# Changing a minibinder against cytidylate kinase

Our target is cytidylate kinase from Candidatus Hakubella thermalkaliphila.

Target sequence: MAVVTISRQKGSGGRILAHKLAKKLGYRCVGKDELLELSKKYGLLPKEFEAADERDPGFFVDDVEERYFIAMNKIIWKLAEEGDVVIIGRAGAAILQHFPHSYHIRVIAPVEDRIKRVSEKYNLSYQQATKEVERSDKNRAGYHRRIYKVEIDNPQLYDLVLNTPKLDIERTCDFLADSIKKSHARSQL

Starting binder: DAFKKLLLEFAEDFERYFRLAFGNKDPREDREVLRRIRRVFERAKPGDVRKAYHEAREILDEYQ

A model of the two together, with the target as the first chain:
Amino acid sequence: MAVVTISRQKGSGGRILAHKLAKKLGYRCVGKDELLELSKKYGLLPKEFEAADERDPGFFVDDVEERYFIAMNKIIWKLAEEGDVVIIGRAGAAILQHFPHSYHIRVIAPVEDRIKRVSEKYNLSYQQATKEVERSDKNRAGYHRRIYKVEIDNPQLYDLVLNTPKLDIERTCDFLADSIKKSHARSQL
Amino acid sequence: DAFKKLLLEFAEDFERYFRLAFGNKDPREDREVLRRIRRVFERAKPGDVRKAYHEAREILDEYQ
């Protein structure tokens, strides 16, 4: 049983990579929709989840942000204990830093590539896509810094950092799946 | 109240994470670490859960 965390920049292709890797491993892939649904079991309303999810809370944290923090940690710990899961975002690498059989991957791409992909995917002007990329980067960095006291871009937080524009995603996921299976088998003693 | 229950459940989940993540080599040391962690969460008030979480993580960092 292994757990994979995927930290990604908006527009880097990280969500696509996460789903392909999960399929090759035969693992669940847990992203926003799955986490929202799970969070209901911990007493979060959908709009409370949306208000806190991967956002920089600033200096002051209200009751919703605290309940989100509690719920998200409990969910991610439970998913990791169950295993056979790929978890997208939400500082999974920080939460599971020392968890056995955990593999932490960050997916990045040059900002110009990410803006172009966001512009095409959401039918946004270049200027609108630039704002969306900058907002996402700021919020995810702030979430990591203020909630978990880590820098999202610190390479030591991850086992691997993937810069996607030159990668064959399919072959990369084959390599990752094989590597994860071999590492897990070695640890099963 | 409901918050206190949620906090105690969170602390229990943190202790389970400790056992899974670090393993134990010495039952006496493990009990001492867990006792320190439990005290951190028992002191916590609404609004202080993240502070308590980070204090507990610092205790783990000292242990290994």

The structures and binding effects we discuss may be plausible, but all are computed and none is measured.

## Tyrosine in place of Leu6, lysine in place of Arg57

The bottom line on our first two changes to the binder is poorer predicted binding. In the first helix, tyrosine rests against the target's Ile70, just as leucine does. In the third, arginine only grazes the target's Ala94, Ile95, Gln97 and His98, while lysine hydrogen-bonds to Gln97. The binder's Gln64 also gains a bond to the target's His98. These contacts don't explain the loss, and the starting design remains the running best.

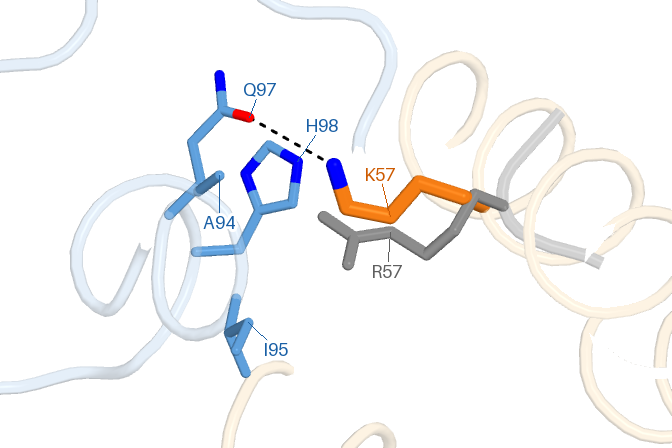
Lysine in place of Arg57 near the target's Ala94, Ile95, Gln97 and His98, with the old side chain gray, the new one orange and target residues blue. Here and below, any dashes link polar atoms that lie close in one sampled model; a bond that most other predictions lack is treated as absent in the text.

## Serine in place of Arg50

We flag serine at binder position 50 for a predicted loss of affinity. Arginine, on the third helix, lies against the target's Val61, Phe69 and Ile147, whereas serine reaches only Ile147. A short polar side chain probably leaves this hydrophobic patch poorly covered, and we keep arginine.

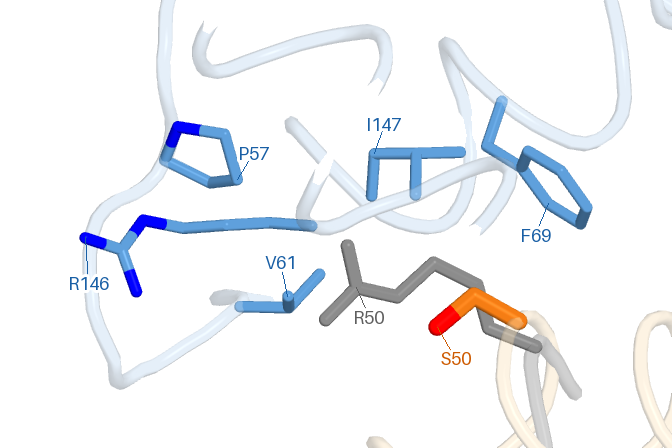
Serine in place of Arg50, with the target's Val61, Phe69 and Ile147.

## Alanine in place of Asp13, tryptophan in place of Phe14, serine in place of Gly47, proline in place of Asp48

The binder with these four changes is predicted to be a far weaker hit than the running best. Originally, its Asp13 and Phe14 both touch the target's Trp77, and Asp13 forms a salt bridge with the target's Lys74. In the binder's loop, Gly47 and Asp48 make backbone hydrogen bonds to the target's Glu66. The variant has no reliable placement, so we can neither read new contacts nor single out a cause. We drop all four.

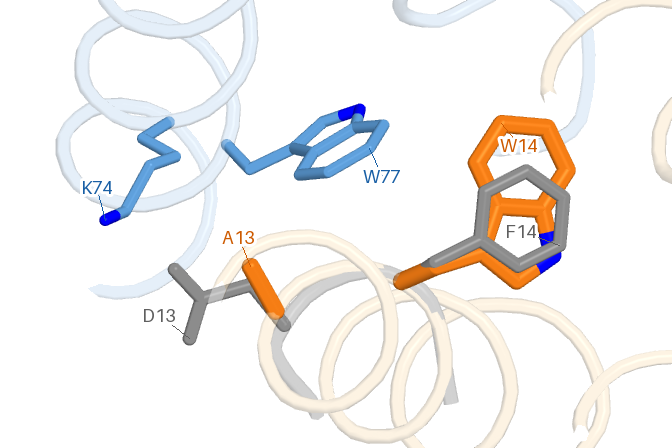
Alanine in place of Asp13 and tryptophan in place of Phe14, with the target's Lys74 and Trp77.

## Isoleucine in place of Arg50

The complex with isoleucine at binder position 50 is predicted to hold together more tightly than the running best. Isoleucine gives up the target's Ile147 but retains Val61 and Phe69, the pair that serine misses. The likely advantage is that it covers those greasy side chains without bringing a charge alongside them. This becomes the running best.

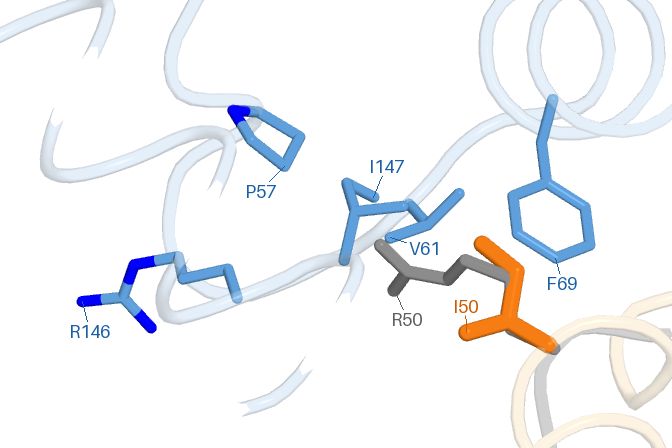
Isoleucine in place of Arg50, with the target's Val61, Phe69 and Ile147.

## Proline in place of Arg16, alanine in place of Gly47

For this pair, the bottom line is much poorer predicted binding. Before the change, the binder's Arg16 leans on the target's Glu81 and pairs with its charge, while the binder's Gly47 bonds through its backbone to the target's Glu66. Afterward, no dependable arrangement emerges. Proline removes the charge and may disrupt the first helix, though alanine could also strain the loop. Neither stays.

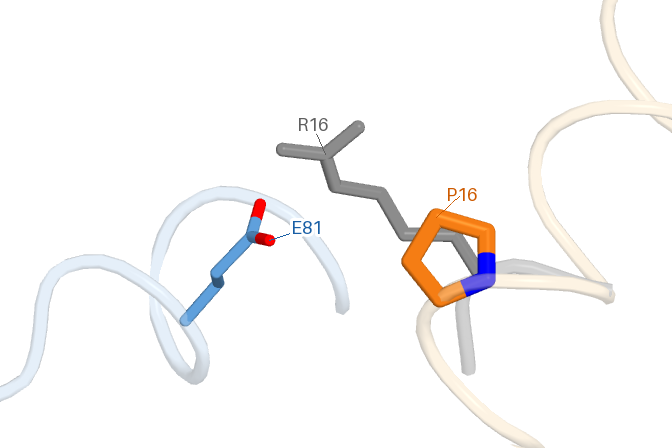
Proline in place of Arg16, with the target's Glu81.

## Alanine in place of Val33

Alanine at binder position 33 gets flagged as leaving predicted affinity about the same. The site is on the second helix, and neither side chain makes lasting contact with the target, which probably explains the indifference. We keep valine.

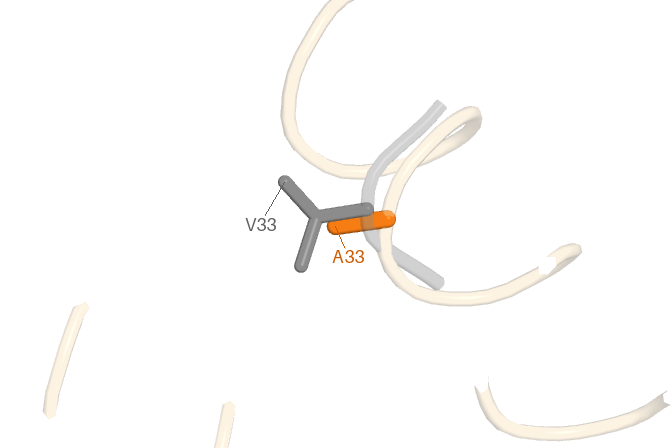
Alanine in place of Val33, with no target residue close enough to draw.

## Phenylalanine in place of Tyr53

With phenylalanine at position 53, the binder is a weaker predicted hit than the running best. Both rings, projecting from the third helix, meet the target's Phe69 and Tyr148, and phenylalanine adds Trp77. Tyrosine's hydroxyl may matter, but the contacts don't show why. Tyrosine stays.

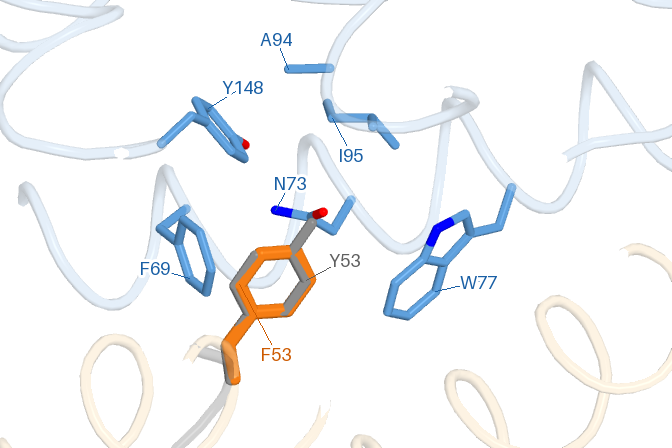
Phenylalanine in place of Tyr53, with the target's Phe69, Trp77 and Tyr148.

## Asparagine in place of Glu9, isoleucine in place of Tyr17

With these two first-helix changes, the complex is modelled as about as tight as the running best. Asparagine hydrogen-bonds to the target's Lys74, which glutamate only brushes. Isoleucine keeps the target's Trp77 and Phe99 and adds Glu81, but loses Leu96 and tyrosine's bond to the Ile95 backbone. The binder's Leu20 also slips off the target's Phe99. Gains and losses may cancel, and we adopt neither change.

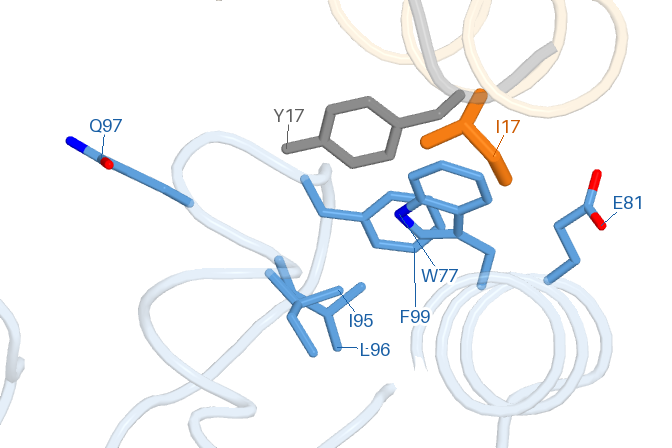
Isoleucine in place of Tyr17, with the target's Trp77, Glu81, Ile95, Leu96 and Phe99.

## Alanine in place of Glu9, threonine in place of Val49

Here the bottom line is poorer predicted binding. Alanine, like glutamate, hardly reaches the target's Lys74. Threonine, on the third helix, preserves valine's contacts with the target's Glu66, Phe69 and Ile70 and adds another hydrogen bond to Glu66, while the binder's Asp48 loses its own. A hydroxyl may be unwelcome beside those hydrophobic residues, but we can't separate the two changes. We discard both.

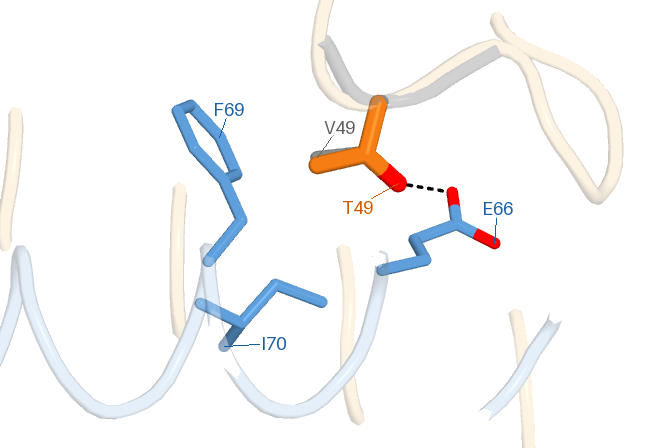
Threonine in place of Val49, with the target's Glu66, Phe69 and Ile70.

## Arginine in place of Gln64

Our flag on arginine at the binder's last position reads: little change in predicted affinity. Both long polar side chains lie against the target's His98 and hydrogen-bond to it, so the added charge appears to offer little. Glutamine remains.

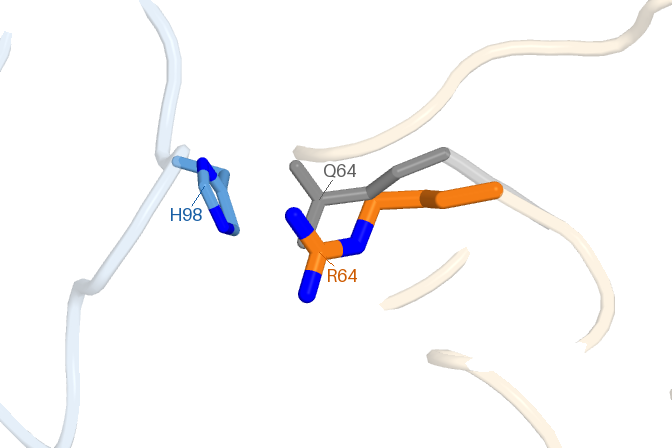
Arginine in place of Gln64, with the target's His98.

## Isoleucine in place of Val49, lysine in place of Ile50

The binder carrying both changes is expected to be a weaker hit than the running best. Isoleucine reproduces valine's contacts. Lysine keeps the target's Phe69 and forms a salt bridge with Glu65, but lets go of Val61. The binder's Arg57 and Asp61 gain bonds to the target's Ile95 backbone and His98, respectively, while the binder's Asp48 loses its bond to the target's Glu66.

The loss would fit a preference for hydrophobic cover at position 50, although lysine isn't tested alone. We keep neither change.

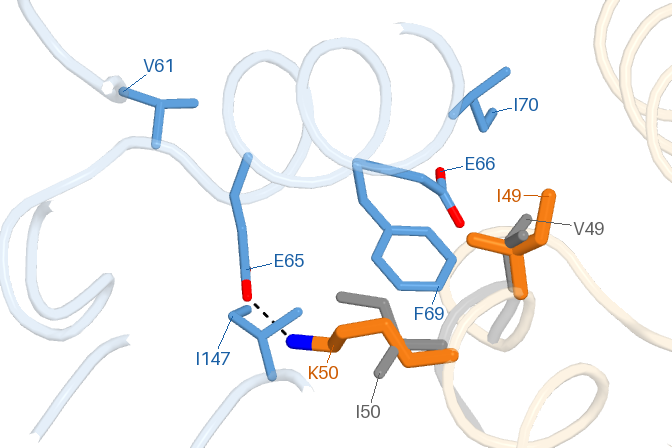
Isoleucine in place of Val49 and lysine in place of Ile50, with the target's Val61, Glu65, Glu66, Phe69 and Ile70.

## Methionine in place of Asp13

The complex with methionine at binder position 13 is computed to be less tight than the running best. Methionine still touches the target's Trp77 but loses Lys74, salt bridge included. The binder's Phe10 loses that lysine too. Meanwhile, the binder's Glu9 takes up a salt bridge with it, and the binder's Tyr17 gains contact with the target's His98. Those gains apparently can't replace a well-placed negative charge, so aspartate stays.

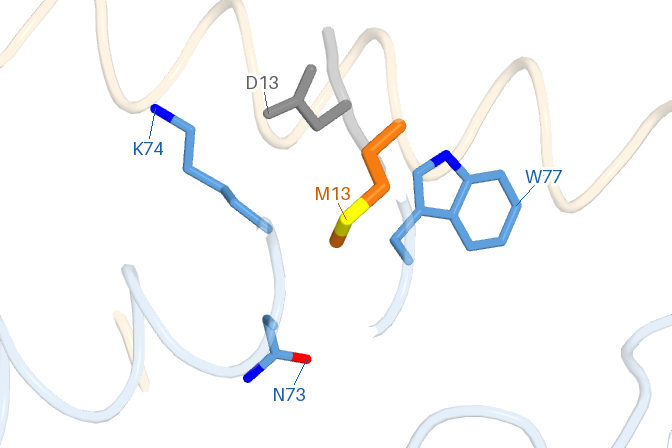
Methionine in place of Asp13, with the target's Lys74 and Trp77.

## Isoleucine in place of Phe14, histidine in place of Ala21, methionine in place of Pro46, lysine in place of His54

Taken together, these changes come down to far poorer predicted binding. In the running best, Phe14 meets the target's Trp77, while His54 bonds to the target's Ile147 backbone and rests on its Tyr148 and Lys149. The binder's Ala21 and Pro46 only skim the surface. The variant can't be placed with confidence. Putting lysine beside the target's Lys149 could be repulsive, but any of the four might be responsible, and we drop them all.

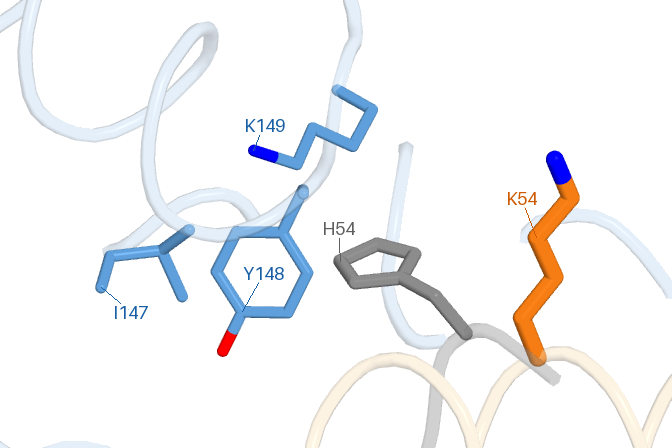
Lysine in place of His54, with the target's Ile147, Tyr148 and Lys149.

## Threonine in place of Tyr17, lysine in place of Gly47, methionine in place of Val49, isoleucine in place of Arg57

We flag this set for a predicted affinity loss. Threonine keeps the target's Trp77 and Phe99 but loses Leu96 and the bond to Ile95. Lysine trades a backbone bond to the target's Glu66 for a salt bridge with Asp63. Methionine loses the target's Phe69, and isoleucine gives up arginine's bond to the target's Ala94 backbone.

The binder's Asp61 does gain a bond to the target's His98. Thinner hydrophobic packing may outweigh the new polar contacts, though no change is isolated. None goes forward.

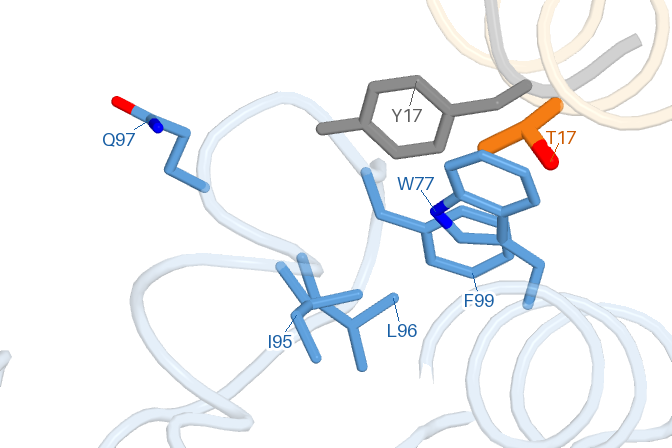
Threonine in place of Tyr17, with the target's Trp77, Ile95, Leu96 and Phe99.

## Serine in place of Ala21, valine in place of Phe22

With this pair at the end of its first helix, the binder is a stronger predicted hit than the running best. Serine settles against the target's His98, which alanine scarcely touches, and valine maintains phenylalanine's contact there. The binder's Tyr17 gains a hydrogen bond to that histidine's backbone, and the binder's Asp61 also bonds to the histidine. The pair may let this target loop sit more snugly, and both changes enter the running best.

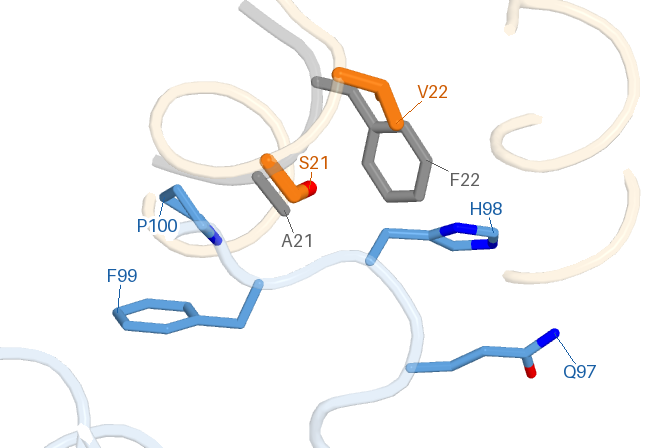
Serine in place of Ala21 and valine in place of Phe22, with the target's His98, Phe99 and Pro100.

## Arginine in place of Phe3, glutamate in place of Arg31, methionine in place of Arg57, glutamate in place of Asp61

This variant is predicted to bind the target more tightly than the running best. Where the binder's Phe3 just grazes the target's Glu66, arginine forms salt bridges with both Asp63 and Glu66. Binder position 31 has no stable contact either way. Methionine surrenders arginine's bonds to the target's Ala94 and Gln97, while the longer glutamate at 61 keeps the bond to the target's His98 and adds packing.

The binder's Val22 loses the target's His98, and its Gly47 and Asp48 lose their bonds to the target's Glu66. The new charge pairing plausibly helps, but the credit belongs to the set, and we carry all four forward.

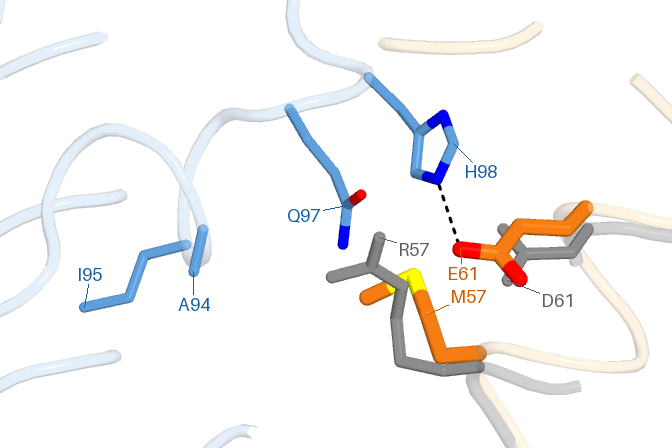
Methionine in place of Arg57 and glutamate in place of Asp61, with the target's Ala94, Gln97 and His98.

## Valine in place of Phe14, methionine in place of Leu60

The bottom line on this pair is essentially unchanged predicted binding. Valine still touches the target's Trp77, suggesting that binder position 14 can manage without a ring. Methionine, on the third helix, loses leucine's contact with the target's His98, while the binder's Val22 regains its own, perhaps compensating. We take neither change.

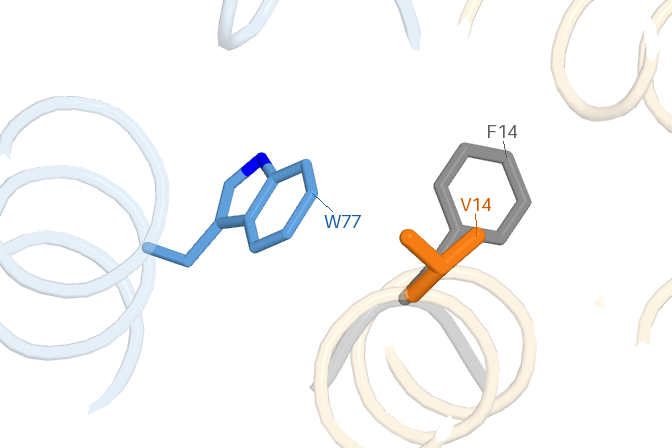
Valine in place of Phe14, with the target's Trp77.

## What this target wants

The best design overall has Arg3, Ser21, Val22, Glu31, Ile50, Met57 and Glu61 as its changes, and its predicted binding is far better than the starting binder's.

Final binder: DARKKLLLEFAEDFERYFRLSVGNKDPREDEEVLRRIRRVFERAKPGDVIKAYHEAMEILEEYQ

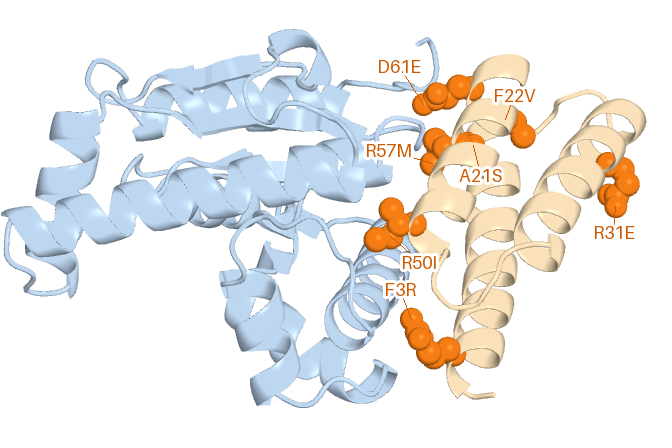
The final complex, with the target pale blue, the binder pale orange and side chains that differ from the start as orange spheres.

The predictions favor a hydrophobic center, built from the binder's first and third helices, over the target's Phe69, Ile70 and Trp77. The binder's Leu6, Phe10, Phe14, Val49 and Tyr53 supply it, with Tyr17 and Leu20 extending it to the target's Phe99. The clearest preferences are isoleucine at binder position 50, covering the target's Val61 and Phe69, and tyrosine over phenylalanine at 53.

Around that center, they favor complementary charges: the binder's Asp13 against the target's Lys74, its Arg16 against the target's Glu81, and its Arg3 against the target's Asp63 and Glu66. The binder's His54 holds the edge at the target's Ile147, while its Tyr17, Ser21, Leu60, Glu61 and Gln64 surround the target's His98. Apart from Asp13, support for these choices comes mostly from contacts and grouped changes.

The predictions argue against a small polar residue at binder position 50, against removing the charge at 13 and, less certainly, against proline within the first helix. They also give us no reason to chase extra hydrogen bonds or salt bridges at the expense of the hydrophobic center.